# Nanobody substitutions against a DUF2513 domain-containing protein

A leucine on a helix near the N-terminus gave this site on the target, a DUF2513 domain-containing protein, a hydrophobic spot among many charged residues. No binding measurements entered this account, and every structure and outcome was a prediction.

Target sequence: MELKYELIRQVLLVVESKKDLRNFLDLEDIYVDIDSDRYSKDDVAYTLLKSRDAGLIDAQPIKGTELSSFMIGHLTFTGHEFLNSVADDTVWEETKSKASKLKSVTLPVLQQLAVSIMNKQLGLE

Starting nanobody: EVQLVESGGGLVQAGGSLRLSCVASGIDIDDRNIAWYRQPPGNERDWVATIFLRLKTYADSVKGRFTVSRDNAKNTLYLQMNSLEPEDTATYYCWDNRNKIWGQGTLVTVSS

Each mutant was made from, and compared with, the best design so far, called the reference. The starting nanobody, which the model could not place reliably on the target, was the first reference.

1. T50M+L55S changed two CDR2 residues, Thr50 and Leu55, whose contacts were undefined. The mutant scored above the start and became the reference. Met50 lay against target Gln10, and Ser55 hydrogen-bonded to the same residue. Engaging this glutamine may have settled CDR2 on the helix, although neither substitution was tested alone.

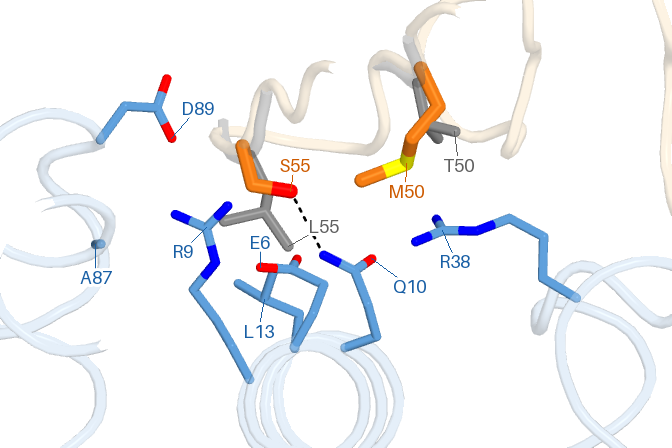
T50M and L55S near target Arg9, Gln10 and Leu13, with old side chains gray, new ones orange and target residues blue. Dashes in these pictures mark polar contacts in a single prediction; the text follows the consensus of the predictions, so the two can differ.

2. L53I+N97L altered CDR2 Leu53, which touched target Leu13 and Ser17, and CDR3 Asn97, which hydrogen-bonded to the target backbone at Val32, Ile34 and Ser36. It ranked worse and was dropped. No dependable pose emerged. Leucine could not replace the amide's hydrogen bonds and perhaps fitted too poorly to compensate, but Ile53 may also have contributed.

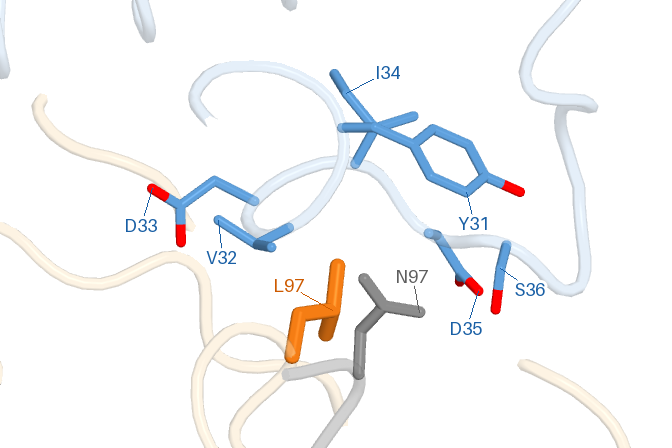
N97L beside target residues Val32 to Ser36.

3. K56N+W95Y replaced CDR2 Lys56, whose backbone hydrogen-bonded to target Arg9 and Asp89, and CDR3 Trp95, which grazed target Asp35. The ranking hardly moved, and the reference stayed. Asn56 kept the backbone bonds and added a bond to target Asp89, while Tyr95 remained peripheral. Binder Phe52 gained packing as Met50 and Arg54 lost some, so the changes may have cancelled.

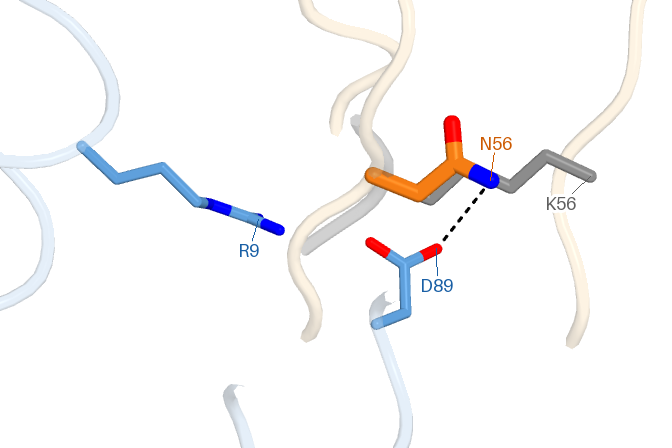
K56N with target Arg9 and Asp89.

4. L53K+T57D put charges in place of Leu53, next to target Leu13 and Ser17, and CDR2 Thr57, hydrogen-bonded to target Glu6 and Arg9. The calculation favored the pair, and both were carried forward. Asp57 formed salt bridges with target Arg38 and Lys96, Lys53 only brushed target Ser17, and binder Phe52 gained contact with target Leu13. The bridges plausibly outweighed repulsion from nearby target Glu6 and Glu93.

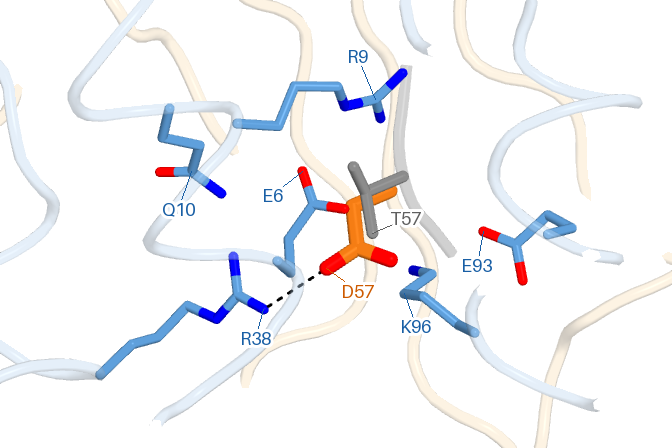
T57D among target Glu6, Arg9, Arg38, Glu93 and Lys96.

5. K56H+D57N exchanged Lys56, held by its backbone to target Arg9 and Asp89, and Asp57, bridged to target Arg38 and Lys96. This mutant scored level with the reference and was not kept. His56 added contacts with target Asp89, and Asn57 hydrogen-bonded to target Arg38. These neutral interactions apparently made up for the lost salt bridges.

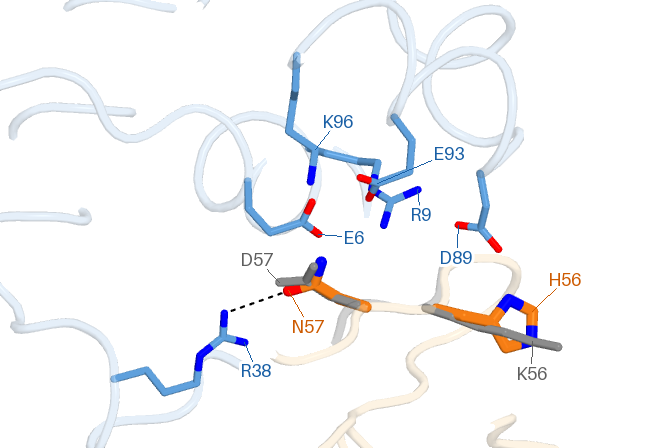
K56H and D57N with target Glu6, Arg9, Arg38 and Asp89.

6. S55R+K56L changed Ser55, by then resting against target Arg9, and Lys56, with its backbone bonds to target Arg9 and Asp89. By the model, the mutant was far less likely to bind, and it was discarded. Its placement was uncertain. An arginine beside target Arg9 could have brought both crowding and repulsion, though the effect of Leu56 was not separated.

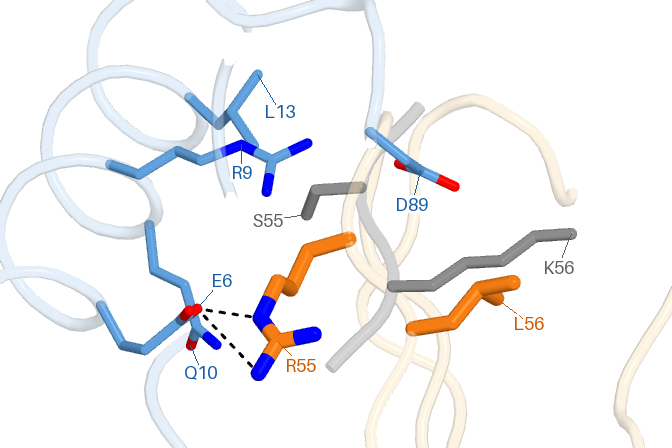
S55R and K56L near target Arg9, Leu13 and Asp89.

7. N33L+S55P replaced CDR1 Asn33, hydrogen-bonded to the backbone of target Asp33, and Ser55, beside target Arg9. It scored far below the reference, which stood. Without a reliable pose the cause remained a guess: leucine lacks a hydrogen-bonding side chain, and proline might have bent the CDR2 backbone away from its partners.

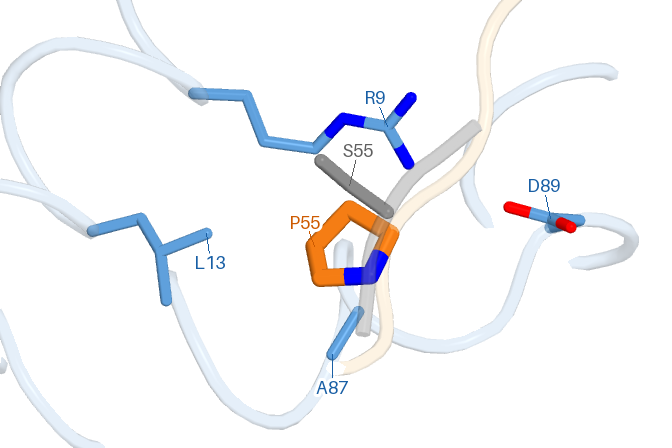
S55P with target Arg9, Leu13, Ala87 and Asp89.

8. F52K+D57E altered CDR2 Phe52, which covered target Leu13 and Val14, and lengthened Asp57, the partner of target Arg38 and Lys96. The pair was strongly disfavored by the calculation and set aside. No clear binding mode remained. Putting a charge on a hydrophobic patch seemed a likelier cause than extending an acid.

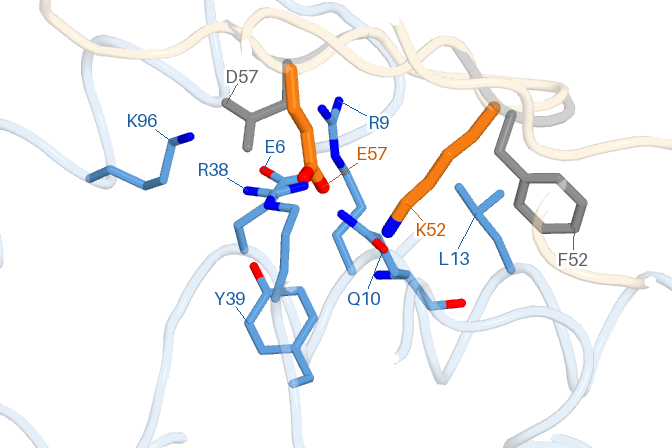
F52K and D57E, overlaid on the reference pose, near target Glu6, Leu13 and Arg38.

9. D31Y+R54L changed CDR1 Asp31, which had no lasting target contact, and CDR2 Arg54, which paired with target Glu16 and touched target Ala87. The mutant ranked far worse and was dropped. The model could not position it with confidence. Losing the salt bridge may have mattered, as might an indirect effect of Tyr31 on CDR1.

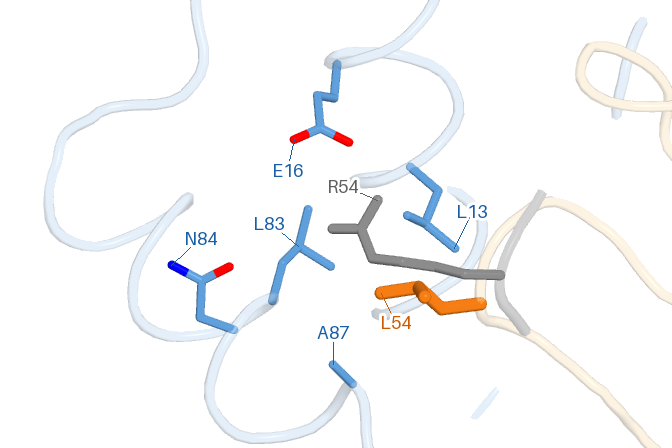
R54L among target Glu16, Leu83, Asn84 and Ala87.

10. K56E+R98S removed the positive charges of Lys56, backbone-bonded to target Arg9 and Asp89, and CDR3 Arg98, salt-bridged to target Asp33 near target Lys18. It fell far below the reference and was not retained. The pose was unresolved. Glu56 may have repelled target Asp89, while Ser98 could not have sustained the bridge.

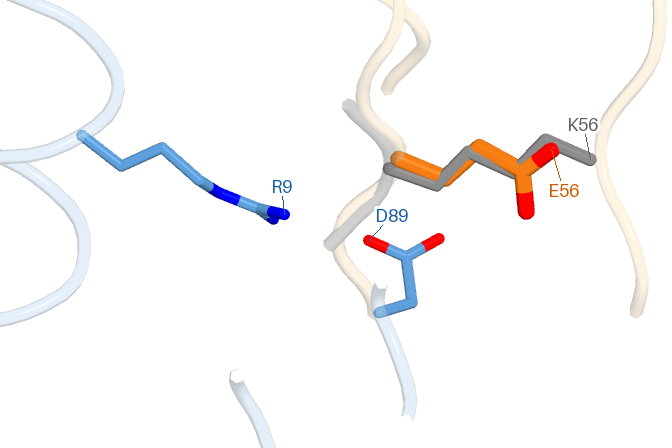
K56E beside target Arg9 and Asp89.

11. F52D+N97Q replaced Phe52, on target Leu13 and Val14, and Asn97, bonded to the target backbone between Val32 and Ser36. The model rated binding far less likely, leaving the reference in place. No contacts could be assigned. A charge again faced the hydrophobic patch, a probable cost, and the longer Gln97 may have fitted poorly too.

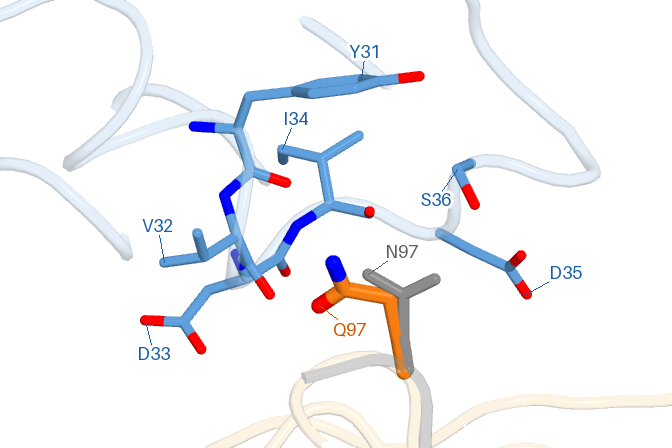
N97Q, overlaid on the reference pose, beside target Val32 to Ser36.

12. S55V+N97V put valine in place of Ser55, against target Arg9, and Asn97, with its hydrogen bonds to target Val32, Ile34 and Ser36. The mutant ranked better and became the reference. Val55 nestled among target Arg9, Leu13 and Ala87, and Val97 lay along target Asp33, Ile34 and Asp35. Binder Lys53 reached target Leu13 and Arg54 bonded to target Asn84, while Lys56 lost its bond to target Asp89. Compact nonpolar packing seemed to repay the lost hydrogen bonds, but each valine's share was unknown.

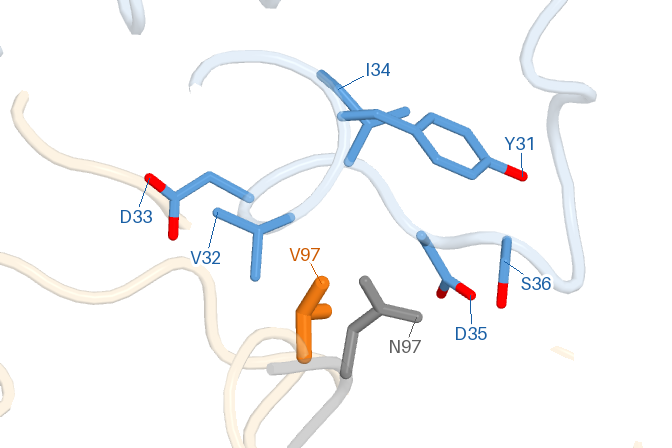
N97V with target Asp33, Ile34, Asp35 and Ser36.

13. K53L+D57L placed leucines at Lys53, which touched target Leu13, and Asp57, bridged to target Arg38. The calculation strongly disfavored this mutant, and it was discarded. Leu53 still met target Leu13, but Leu57 merely touched target Glu6, and binder Met50, Val55 and Lys56 all lost contacts. Since earlier references had carried Leu53, a nonpolar residue 57 in charged surroundings was the likelier cause.

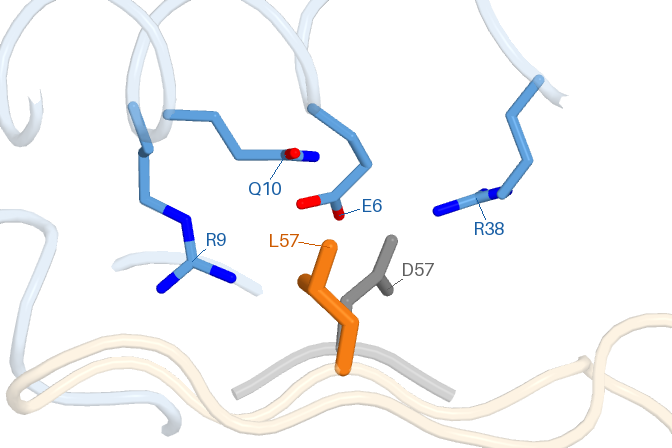
D57L among target Glu6, Arg9, Gln10 and Arg38.

14. I34M+K56T changed the binder's Ile34, a CDR1 residue without persistent target contact, and Lys56, backbone-bonded to target Arg9. The result was a near tie, so the reference stayed. Met34 remained uninvolved, and Thr56 kept the backbone bond while adding a hydrogen bond to target Asp89. Position 56 appeared to work mainly through its backbone.

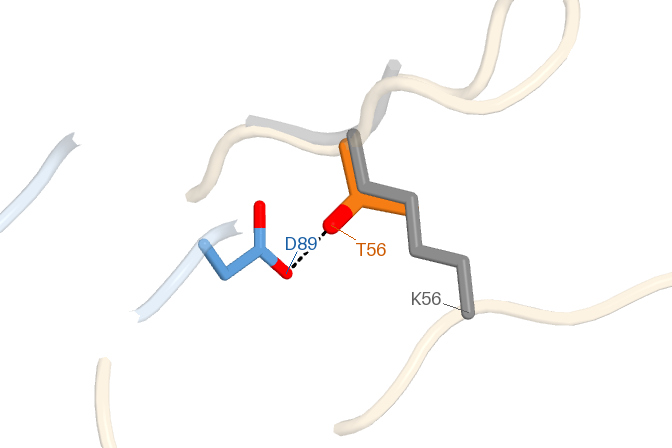
K56T beside target Asp89.

15. D57E+W95R altered Asp57, paired with target Arg38, and Trp95, at the edge of target Asp35. It ranked about equally with the reference and was not adopted. Glu57 bridged to target Arg9 and Arg38, and Arg95 to target Asp35 and Asp37, while Val55 lost touch with target Arg9. The added salt bridges may have only repaid the cost of stripping water from the charges.

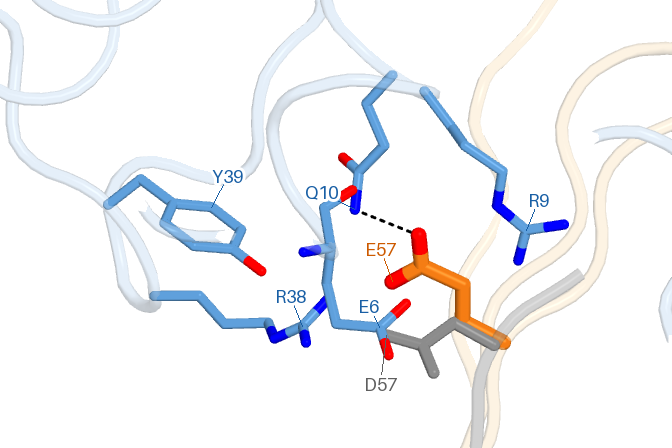
D57E with target Glu6, Arg9, Gln10 and Arg38.

16. R54P+D57M replaced Arg54, which engaged target Glu16, Leu83, Asn84 and Ala87, and Asp57, bridged to target Arg38. Scoring far below the reference, the mutant was dropped. Pro54 only skimmed target Leu13 and Ala87, and Met57 leaned on target Glu6 and Gln10. Losing salt bridges at both positions, with little packing in return, probably explained the fall.

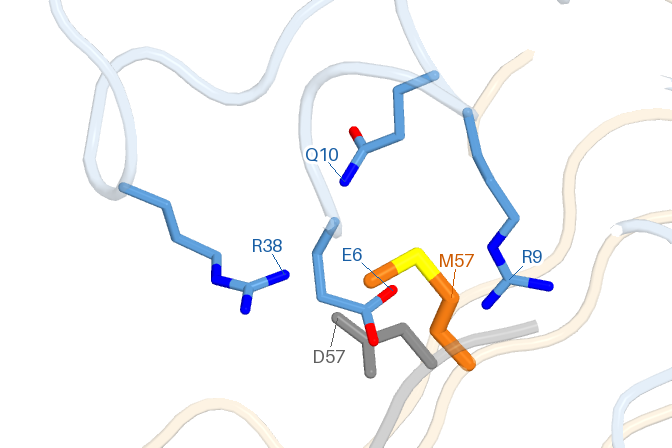
D57M near target Glu6, Gln10 and Arg38.

17. R54F+K56R exchanged Arg54, the partner of target Glu16, and Lys56, backbone-bonded to target Arg9. By the model, binding was about as likely as before, and the reference was retained. Phe54 lay against target Leu13, Leu83 and Ala87, and Arg56 bridged to target Asp89. These gains may have offset the missing Arg54 bridge and contacts lost by binder Val55 and Lys63.

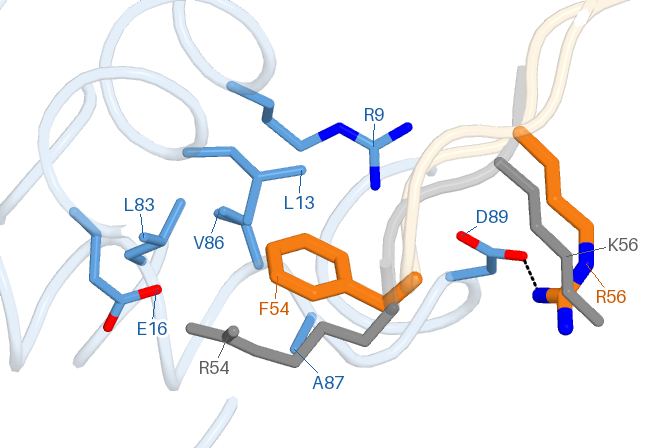
R54F and K56R with target Leu13, Glu16, Leu83, Ala87 and Asp89.

18. M50W+D57N enlarged Met50, on target Gln10, and neutralized Asp57, opposite target Arg38. The mutant ranked worse and was set aside. Trp50 reached target Gln10 and Leu13, binder Lys53 lost its contact with that leucine, and Asn57 hydrogen-bonded to target Glu6. Asn57 had been tolerated in mutant 5, so crowding by tryptophan was plausible, although here the asparagine also lacked a bond to target Arg38.

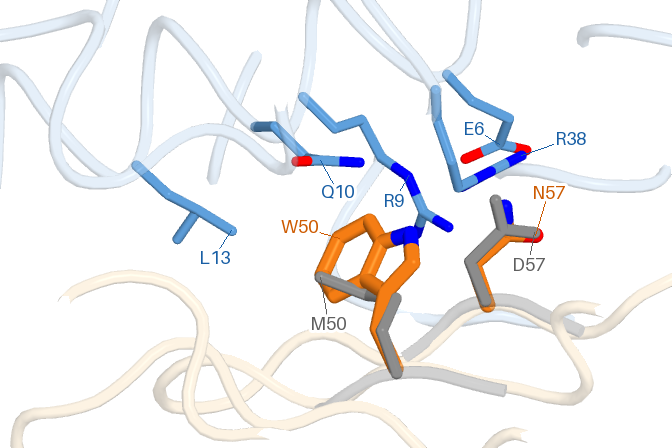
M50W and D57N near target Glu6, Gln10, Leu13 and Arg38.

19. F52W+R98L changed Phe52, over target Leu13 and Val14, and Arg98, bridged to target Asp33. The calculation disfavored the pair, and neither was kept. Trp52 held the same patch and reached target Asp33, Leu98 touched target Val32, and Val55 slipped off target Arg9. The lost salt bridge or the bulkier ring could have been responsible.

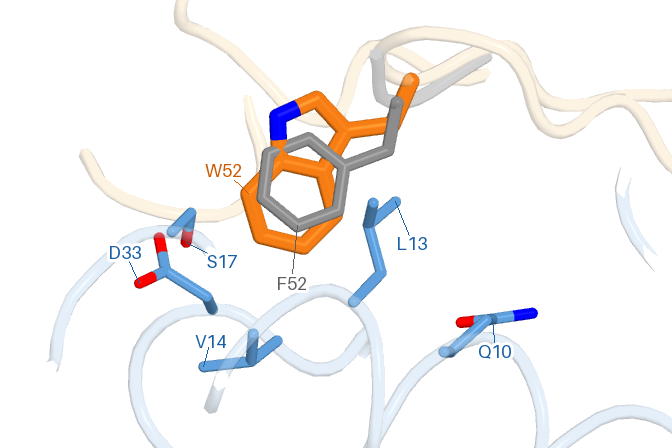
F52W with target Leu13, Val14 and Asp33.

The best design overall was mutant 12, carrying T50M+L53K+L55V+T57D+N97V relative to the start. It ranked far better than the starting nanobody, and its interface was predicted with confidence.

Final sequence: EVQLVESGGGLVQAGGSLRLSCVASGIDIDDRNIAWYRQPPGNERDWVAMIFKRVKDYADSVKGRFTVSRDNAKNTLYLQMNSLEPEDTATYYCWDVRNKIWGQGTLVTVSS

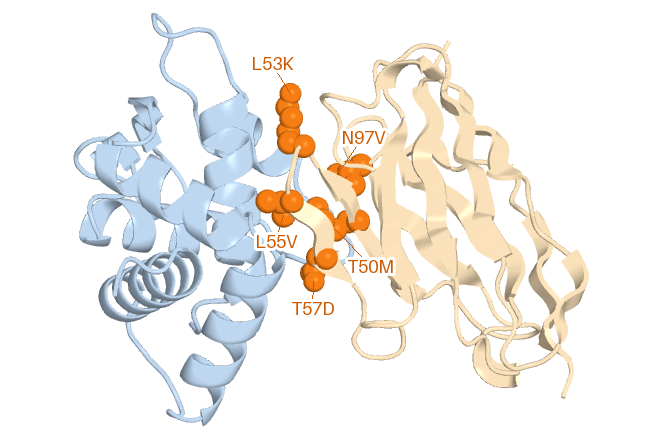
The final complex, with the target pale blue, the binder pale orange and side chains differing from the start as orange spheres.

Because substitutions came in pairs, the preferences of single positions were inferences. The predictions favored an interface carried by CDR2, with Phe52, Lys53 and a compact Val55 gathered around target Leu13, and Met50 against target Gln10. Position 57 suited an acid, or in one setting an amide, facing target Arg38. Position 54 suited arginine reaching target Glu16, with phenylalanine tolerated alongside Arg56, and position 56 accepted several neutral polar or basic side chains. Along target Asp33 to Asp35, the favored design used binder Asn33 and framework Tyr37 for hydrogen bonds, Val97 for packing and Arg98 for a salt bridge.

The predictions argued against a charge at binder position 52, arginine or proline at 55, leucine or proline at 54, leucine or glutamate at 56, and nonpolar residues at 57. Tryptophan at 50 or 52, longer side chains at 97, and replacement of Asn33 or Arg98 likewise appeared only in disfavored mutants.